Researcher: The target is a HEAT repeat domain-containing protein from Planctomycetota: MARRSFLLLLATFALLGGALSCRKPTSEVRAELVSGTPTQQARAAVRLAGRQDVESVPDLIRLLDDQDPAVRMYAIMALQDLTGRTYGYKFYASEQERAAAIQRWREALRRGEIPAAVRQEGV

The starting binder is a nanobody, numbered sequentially along its chain: QVQLVESGGGLVQTGGSLRLSCAASGRIDDNWEMGWFRQAPGKEREFVSSIFLMFGFTFYANSVKGRFTISRDNAKNTVYLQMNSLKAEDTAVYYCAAVDLLDDDDEGPDGAKYWGQGTQVTVSS

Predicted complex (target, then binder):
């Protein structure tokens, strides 16, 4: 009685656990961030932040200079999620104001204030 | 968990207009992207338009820019595609698609997990 019930539970668990979750490799998501369409870049920024992929920080900083304000907005949101910082960047600001904030980001990266700079150097 | 139902397809003359609707059943919030794809017979499914719900940023394929407009109705959990100046090459099955941008484990084809059944748009001369 108990042995048959145990086998039924194992069979039920195996059937329920047979569905596979399909998750795009992080290397592919990073490629979409670098060279994708604007929608692909926006999605990639959200995905990489959710994966806590600090290695994407340099590429996200580069996207702060993108011509598409949506791409800039998702890039700064991802950077804030990953680092806790914005360095005063606003995606809707003037080109001059955005450039100044981007320089603060680049200086922070060079100084090792951001985890991605430290991890990349330790590899 | 989310079901998408398209409506508004049909037969229209070249130069005419149609408005497609996509009603979502279930929870859609600002962290979602919703959009439209289309597939003509014998062709691969192609991106048409999408809207990122947080700030309402919209995107369009080059072939539809200036003719199609995507919009949303937050109160009804509904996305619309206004199609103007329709051409024969716009003839296709149009699919609504959606994805929760925060749910990384369920990304489907073309970057969307949830798909409607499709609605036929036929543009005749």
């Amino acid at each position: 009685m108990a042995r048959r019930s145990f086998l039924l539970l194992l069979a039920t668990f195996a059937l329920l656990g047979g569905a596979l979750s399909c998750r795009k490799p992080t290397s592919e998501v990073r490629a979409e961030l670098v060279s994708g369409t604007p929608t692909q870049q926006a999605r990639a920024a959200v995905r990489l932040a959710g994966r806590q992929d600090v290695e994407s920080v340099p590429d996200l900083i580069r996207l702060l200079d993108d011509q598409d304000p949506a791409v800039r907005m998702y890039a700064i949101m991802a950077l804030q999620d990953l680092t806790g910082r914005t360095y005063g960047y606003k995606f809707y600001a003037s080109e001059q104001e955005r450039a100044a904030a981007i320089q603060r980001w680049r200086e922070a990266l060079r100084r090792g204030e951001i985890p991605a700079a430290v991890r990349q150097e330790g590899v | 968990q989310v079901q998408l139902v398209e409506s508004g397809g049909g037969l229209v003359q070249t130069g005419g207009s149609l408005r497609l609707s996509c009603a979502a059943s279930g929870r859609i919030d600002d962290n979602w992207e919703m959009g439209w794809f289309r597939q003509a017979p014998g062709k691969e499914r192609e991106f048409v338009s999408s809207i990122f719900l947080m700030f309402g940023f919209t995107f369009y394929a080059n072939s539809v820019k200036g003719r199609f407009t995507i919009s949303r109705d937050n109160a009804k959990n509904t996305v619309y595609l206004q199609m103007n100046s329709l051409k024969a090459e716009d003839t296709a099955v149009y699919y609504c698609a959606a994805v929760d941008l925060l749910d990384d484990d369920d990304e489907g084809p073309d970057g969307a997990k949830y798909w409607g059944q499709g609605t036929q748009v036929t543009v005749s001369s």

Modeller: The structures and the outcomes judged from their interfaces are all computed, not measured.

Researcher: The binder's Asp104, in the CDR3 loop, forms salt bridges with the target's Arg23, Arg47 and Arg51. Suppose someone swaps in D104Y. Would that be a predicted upgrade for binding?

Modeller: No, a downgrade. Tyrosine rests against the target's Gly50 instead, and the binder's Leu101 leaves target Val46. A neutral ring probably cannot replace a negative charge among arginines. The starting design remains the template, the best design so far.

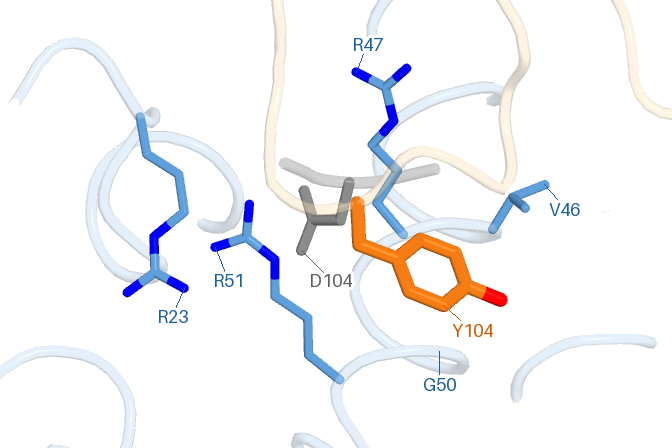
D104Y, with the old side chain gray, the new one orange, and target residues Arg23, Val46, Arg47, Gly50 and Arg51 blue. Throughout, dashed lines are the polar contacts of just the one model drawn; the text goes by what most predictions agree on, which may be fewer bonds.

Researcher: Leu101 in CDR3 lies against the target's Arg43 and Val46, and its backbone hydrogen-bonds to Arg47. Does the L101Y candidate retain less predicted affinity than the template?

Modeller: Yes, far less. No reliable binding arrangement emerges, so there are no contacts to interpret. Tyrosine may be too bulky here.

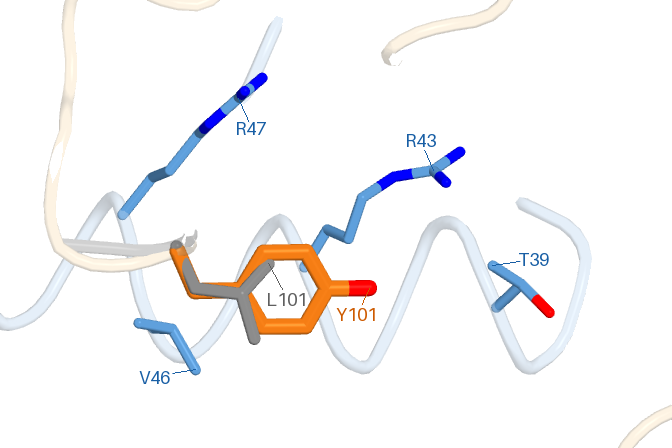
L101Y beside target residues Thr39, Arg43, Val46 and Arg47.

Researcher: Answer with up, down, or flat: how does L101V, at that same leucine, affect modelled binding?

Modeller: Flat, so the template stays. Valine keeps the leucine's contacts, and the binder's Phe47 now meets target Thr39. A smaller aliphatic side chain seems sufficient.

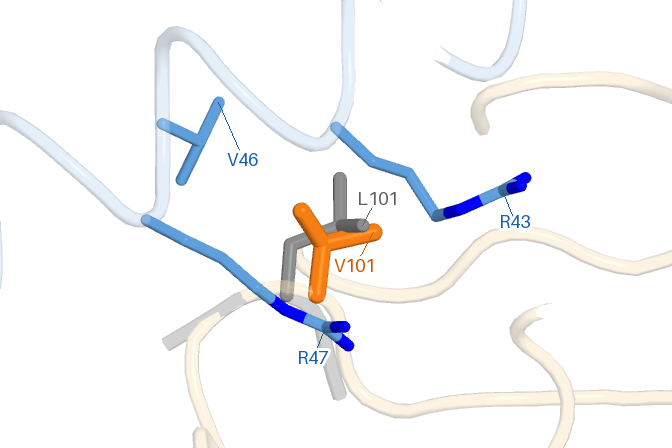
L101V beside target residues Arg43, Val46 and Arg47.

Researcher: Back at the binder's arginine-paired Asp104, would D104N be a gain or a loss for predicted binding?

Modeller: A loss. Asparagine contacts target Gly50 and forms no salt bridges, while the binder's Leu101 loses its backbone bond to Arg47. Since asparagine is about the size of aspartate, the missing charge is the likely cause.

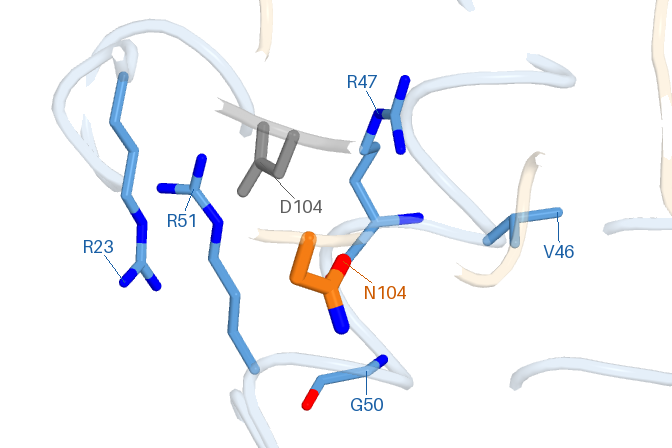
D104N with target residues Arg23, Arg47, Gly50 and Arg51.

Researcher: Phe52, in the binder's CDR2, nestles against the target's Thr39, Ala42, Arg43 and Tyr74. Suppose someone swaps in F52D. Is an upgrade expected?

Modeller: No, a downgrade. Aspartate touches and hydrogen-bonds to Tyr74, but the binder shifts: its Met54 leaves target Met77, and its Leu101 loses Val46 and the bond to Arg47. The ring probably helps seat the binder against the target's helices.

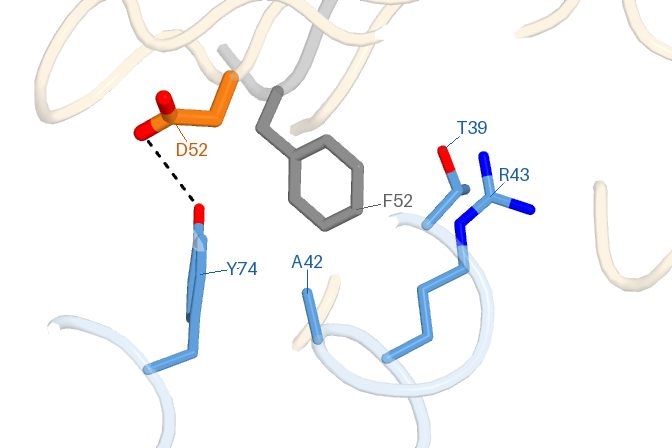
F52D among target residues Thr39, Ala42, Arg43 and Tyr74.

Researcher: Phe57 in CDR2 covers the target's Pro69, Ala70, Met73 and Phe91. Does the F57L candidate retain less computed affinity than the template?

Modeller: Yes, it retains less. Leucine keeps Ala70 and Met73 but misses Pro69 and Phe91. It appears too small to span this hydrophobic patch.

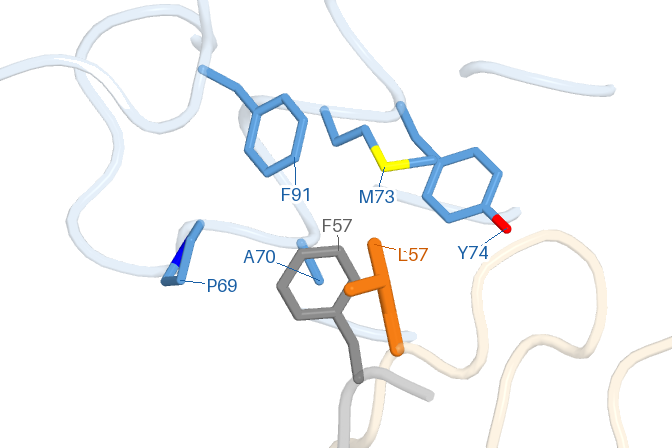
F57L against target residues Pro69, Ala70, Met73 and Phe91.

Researcher: Asp110 in CDR3 only grazes the target's Arg43. Up, down, or flat: how does D110E affect predicted binding?

Modeller: Up, and this candidate becomes the template. Glu110 hydrogen-bonds to Arg43 through its backbone. The charge is unchanged, so the longer side chain may help indirectly, by altering how the loop sits.

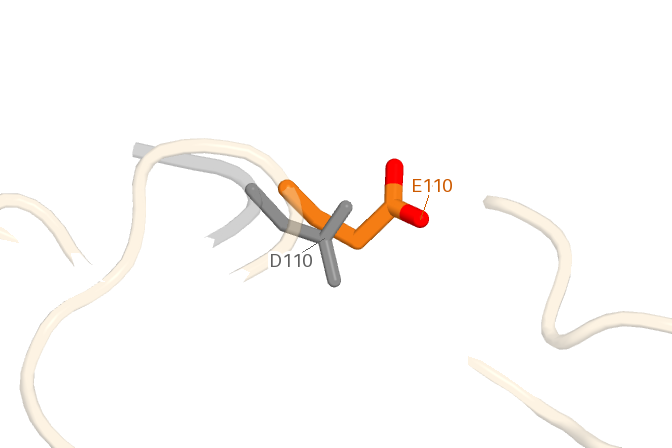
D110E, with no target residue close enough to be drawn.

Researcher: In this template, the binder's Glu107, also in CDR3, forms a salt bridge with target Lys24. Would E107D be a modelled gain or loss?

Modeller: Neither one, so Glu107 stays. Aspartate hydrogen-bonds to the backbone of Lys24 and forms a salt bridge with Arg47. One set of polar contacts seems to offset the other.

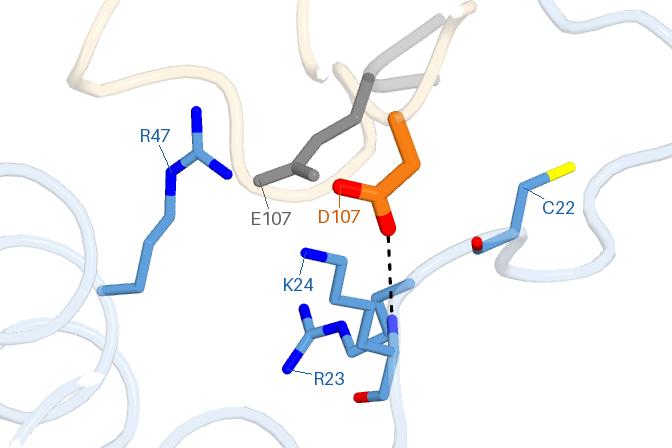
E107D near target residues Cys22, Arg23, Lys24 and Arg47.

Researcher: The binder's Phe57 still spans the patch of Pro69, Ala70, Met73 and Phe91. Suppose someone swaps in F57V. Would predicted binding get an upgrade?

Modeller: No, a downgrade. Valine touches target Ala70, Met73 and Tyr74, and the binder's Phe55 picks up Met77. As with leucine, though, Pro69 and Phe91 are lost, suggesting that the ring's reach matters.

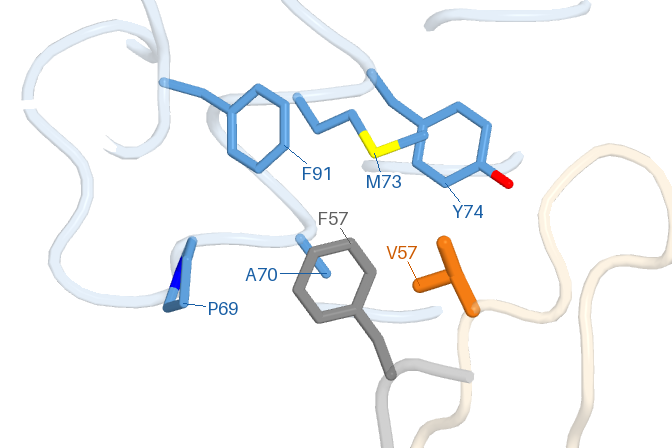
F57V against target residues Pro69, Ala70, Met73, Tyr74 and Phe91.

Researcher: The binder's Phe52 now sits against target Thr39, Ala42 and Tyr74. Does F52V retain less predicted affinity than the template?

Modeller: Yes, far less, and the binder cannot be placed with confidence. With aspartate also faring poorly, this site probably needs a large ring as well as hydrophobicity.

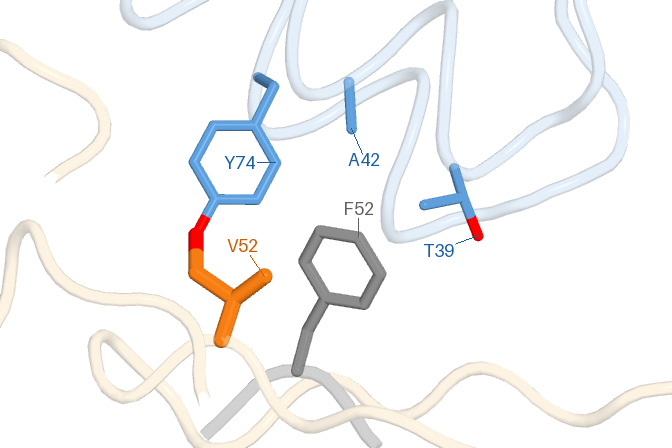
F52V beside target residues Thr39, Ala42 and Tyr74.

Researcher: Asp100 in CDR3 hydrogen-bonds through its backbone to the target's Arg47. Up, down, or flat: what does D100T do to computed binding?

Modeller: Down. Threonine keeps that bond, but neighbouring Leu101 loses its own to Arg47. Aspartate may help shape the loop, or attract the arginine from a distance.

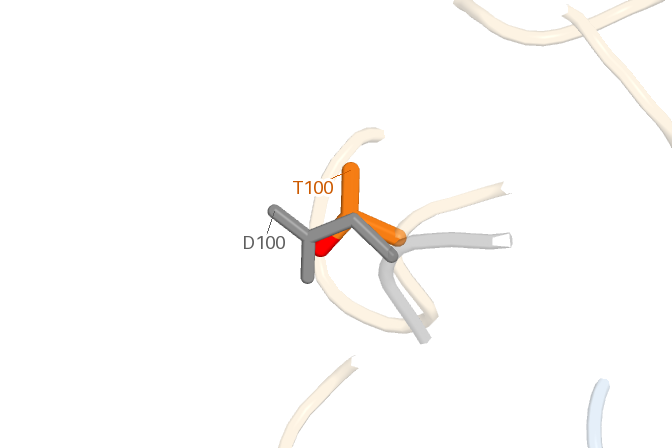
D100T, with no target residue near enough to be shown.

Researcher: Trp32, in the binder's CDR1, has no consistent contact with the target. Would W32Y be a gain or a loss for predicted binding?

Modeller: A gain, and the substitution joins D110E in the template. Tyr32 makes no lasting contact either. In CDR3, Asp106 gains a backbone bond to target Arg47 and Pro109 settles against Arg43, while Asp104 stops resting on Arg47. The smaller ring may let CDR3 rearrange, but the contacts do not show how.

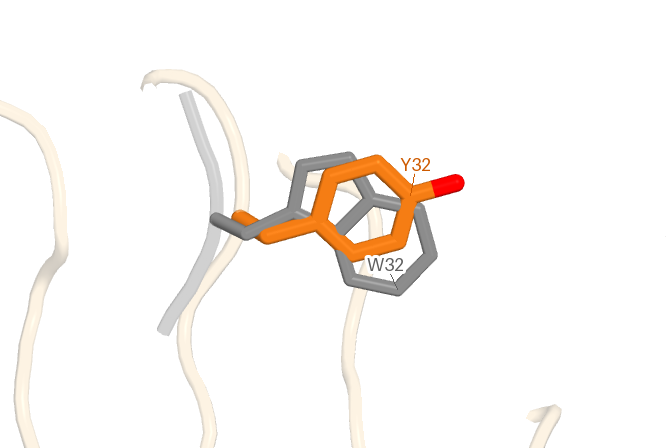
W32Y, with no target residue within drawing range.

Researcher: Phe59 in CDR2 leans on the target's Pro38, Thr39 and Ala70. Suppose someone swaps in F59Y. Would that be an upgrade in the predictions?

Modeller: Yes, an upgrade, and it enters the template. Tyrosine keeps Pro38 and Thr39 and trades Ala70 for target Asp68, with which it forms a hydrogen bond. The binder's Met54 also gains Met73. The hydroxyl likely adds a polar anchor while the ring goes on packing.

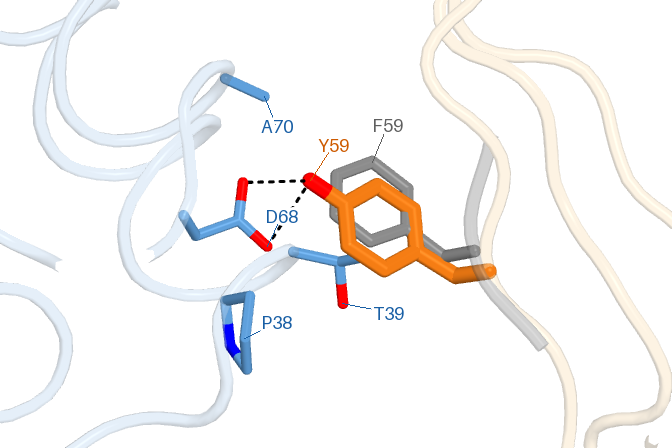
F59Y with target residues Pro38, Thr39, Asp68 and Ala70.

Researcher: Pro109 in CDR3 now rests on the target's Arg43. Does the P109F candidate retain less modelled affinity than the template?

Modeller: Yes, far less. Phenylalanine hardly reaches Arg43, and the binder's Asp100 and Leu101 lose their backbone bonds to Arg47. Proline's rigidity probably holds the loop in a shape that supports them.

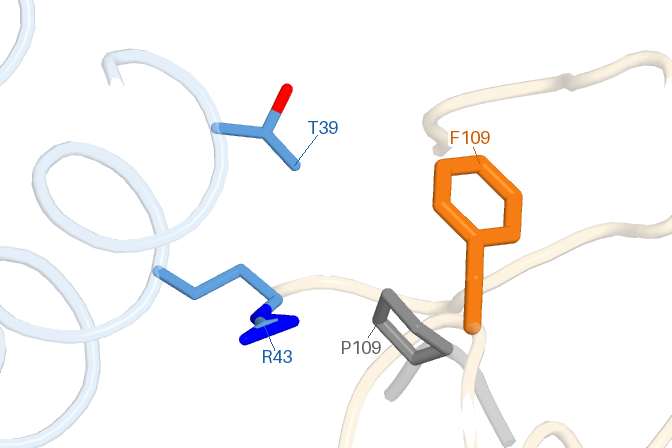
P109F near target residues Thr39 and Arg43.

Researcher: The binder's Tyr59 touches target Pro38, Thr39 and Asp68, hydrogen-bonding to the last. Up, down, or flat: how does Y59R affect predicted binding?

Modeller: Down, by a lot. Arginine touches Pro38 and Asp68 and hydrogen-bonds to Thr39, but forms no salt bridge with Asp68. The binder's Glu33 abandons its salt bridge with Arg43 for Thr39, its Phe52 trades Thr39 for Ala70, and its Asp100 loses the bond to Arg47. Removing the ring seems to disturb the wider interface.

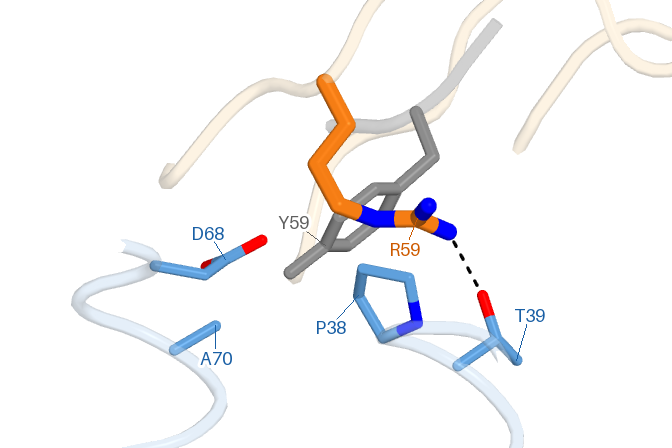
Y59R beside target residues Pro38, Thr39, Asp68 and Ala70.

Researcher: At that same tyrosine, would Y59Q be an expected gain or loss for binding?

Modeller: A large loss. Glutamine still touches target Pro38 and hydrogen-bonds to Asp68. Yet the binder's Glu33 again moves from Arg43 to Thr39, and its Asp100 and Leu101 both lose their bonds to Arg47. The hydrogen bond apparently is not enough without the ring.

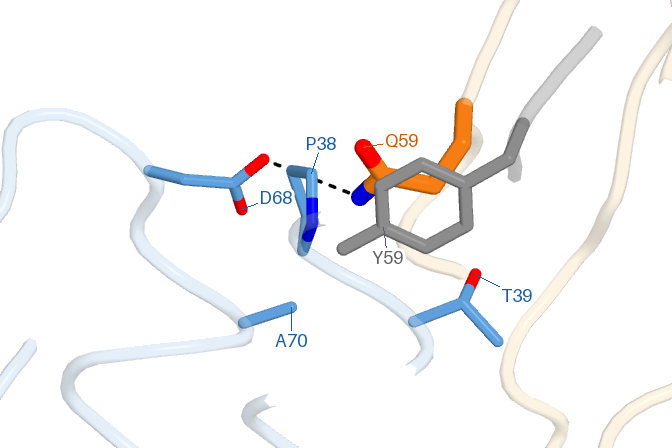
Y59Q among target residues Pro38, Thr39, Asp68 and Ala70.

Researcher: The binder's Asp104 now forms salt bridges with target Arg23 and Arg51. Suppose someone swaps D104Y into this template. Would that be a predicted upgrade?

Modeller: No, a large downgrade. Tyrosine lies along target Val46, Arg47 and Gly50, but the salt bridges vanish, as do the backbone bonds from the binder's Asp100 and Asp103 to Arg47. New packing again seems a poor exchange for charge.

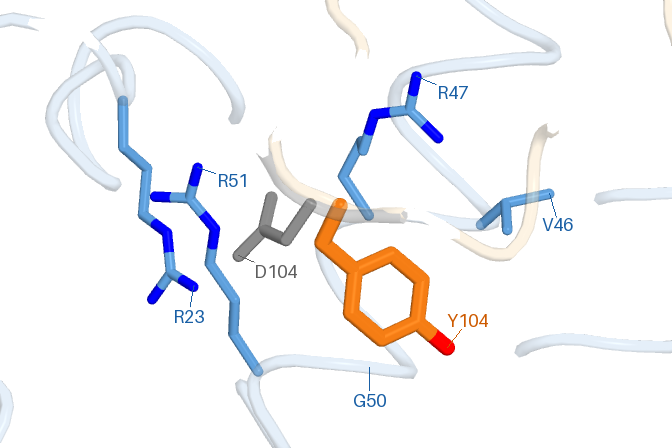
D104Y with target residues Arg23, Val46, Arg47, Gly50 and Arg51.

Researcher: Does D104T, replacing that same salt-bridging aspartate, retain less computed affinity than the template?

Modeller: Yes, far less. Threonine only brushes target Arg23, Arg47 and Arg51. The binder's Asp100 and Leu101 lose their bonds to Arg47, and its Val99 meets Arg43 in place of Pro109. Every neutral replacement tried here fares worse, which points to the charge.

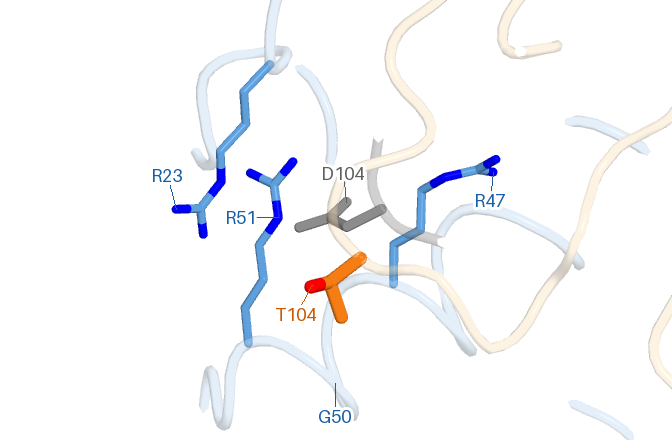
D104T near target residues Arg23, Arg47, Gly50 and Arg51.

Researcher: Which design comes out best overall?

Modeller: The one carrying W32Y, F59Y and D110E. Its predicted binding is far better than the starting design's, and its interface is modelled with confidence: QVQLVESGGGLVQTGGSLRLSCAASGRIDDNYEMGWFRQAPGKEREFVSSIFLMFGFTYYANSVKGRFTISRDNAKNTVYLQMNSLKAEDTAVYYCAAVDLLDDDDEGPEGAKYWGQGTQVTVSS

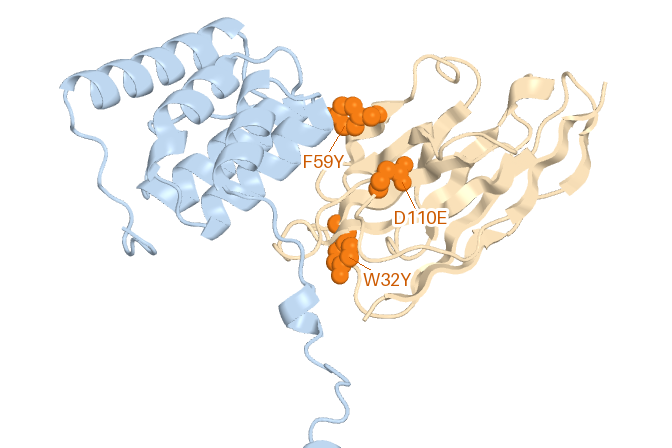
The whole final complex, with the target pale blue, the binder pale orange, and the side chains changed by W32Y, F59Y and D110E as orange spheres.

Researcher: What does this target want from a binder?

Modeller: The predictions favor aromatic rings in CDR2. Phe52 sits against the target's Thr39, Ala42 and Tyr74, and Phe57 spans Pro69, Ala70, Met73 and Phe91, with the binder's Met54 and Phe55 alongside. At position 59 they favor tyrosine, which combines a ring for target Pro38 and Thr39 with a hydrogen bond to Asp68.

They also favor an acidic CDR3 facing the target's arginines, especially Asp104 against Arg23 and Arg51. Keeping Asp100, Pro109 and a leucine or valine at 101 appears to preserve the loop's backbone bonds to target Arg47. Either acid serves at binder position 107, while Glu110 and Tyr32 seem to help indirectly.

They disfavor neutralizing the binder's Asp104, removing the rings at 52, 57 or 59, and putting a bulky aromatic side chain at 101 or 109.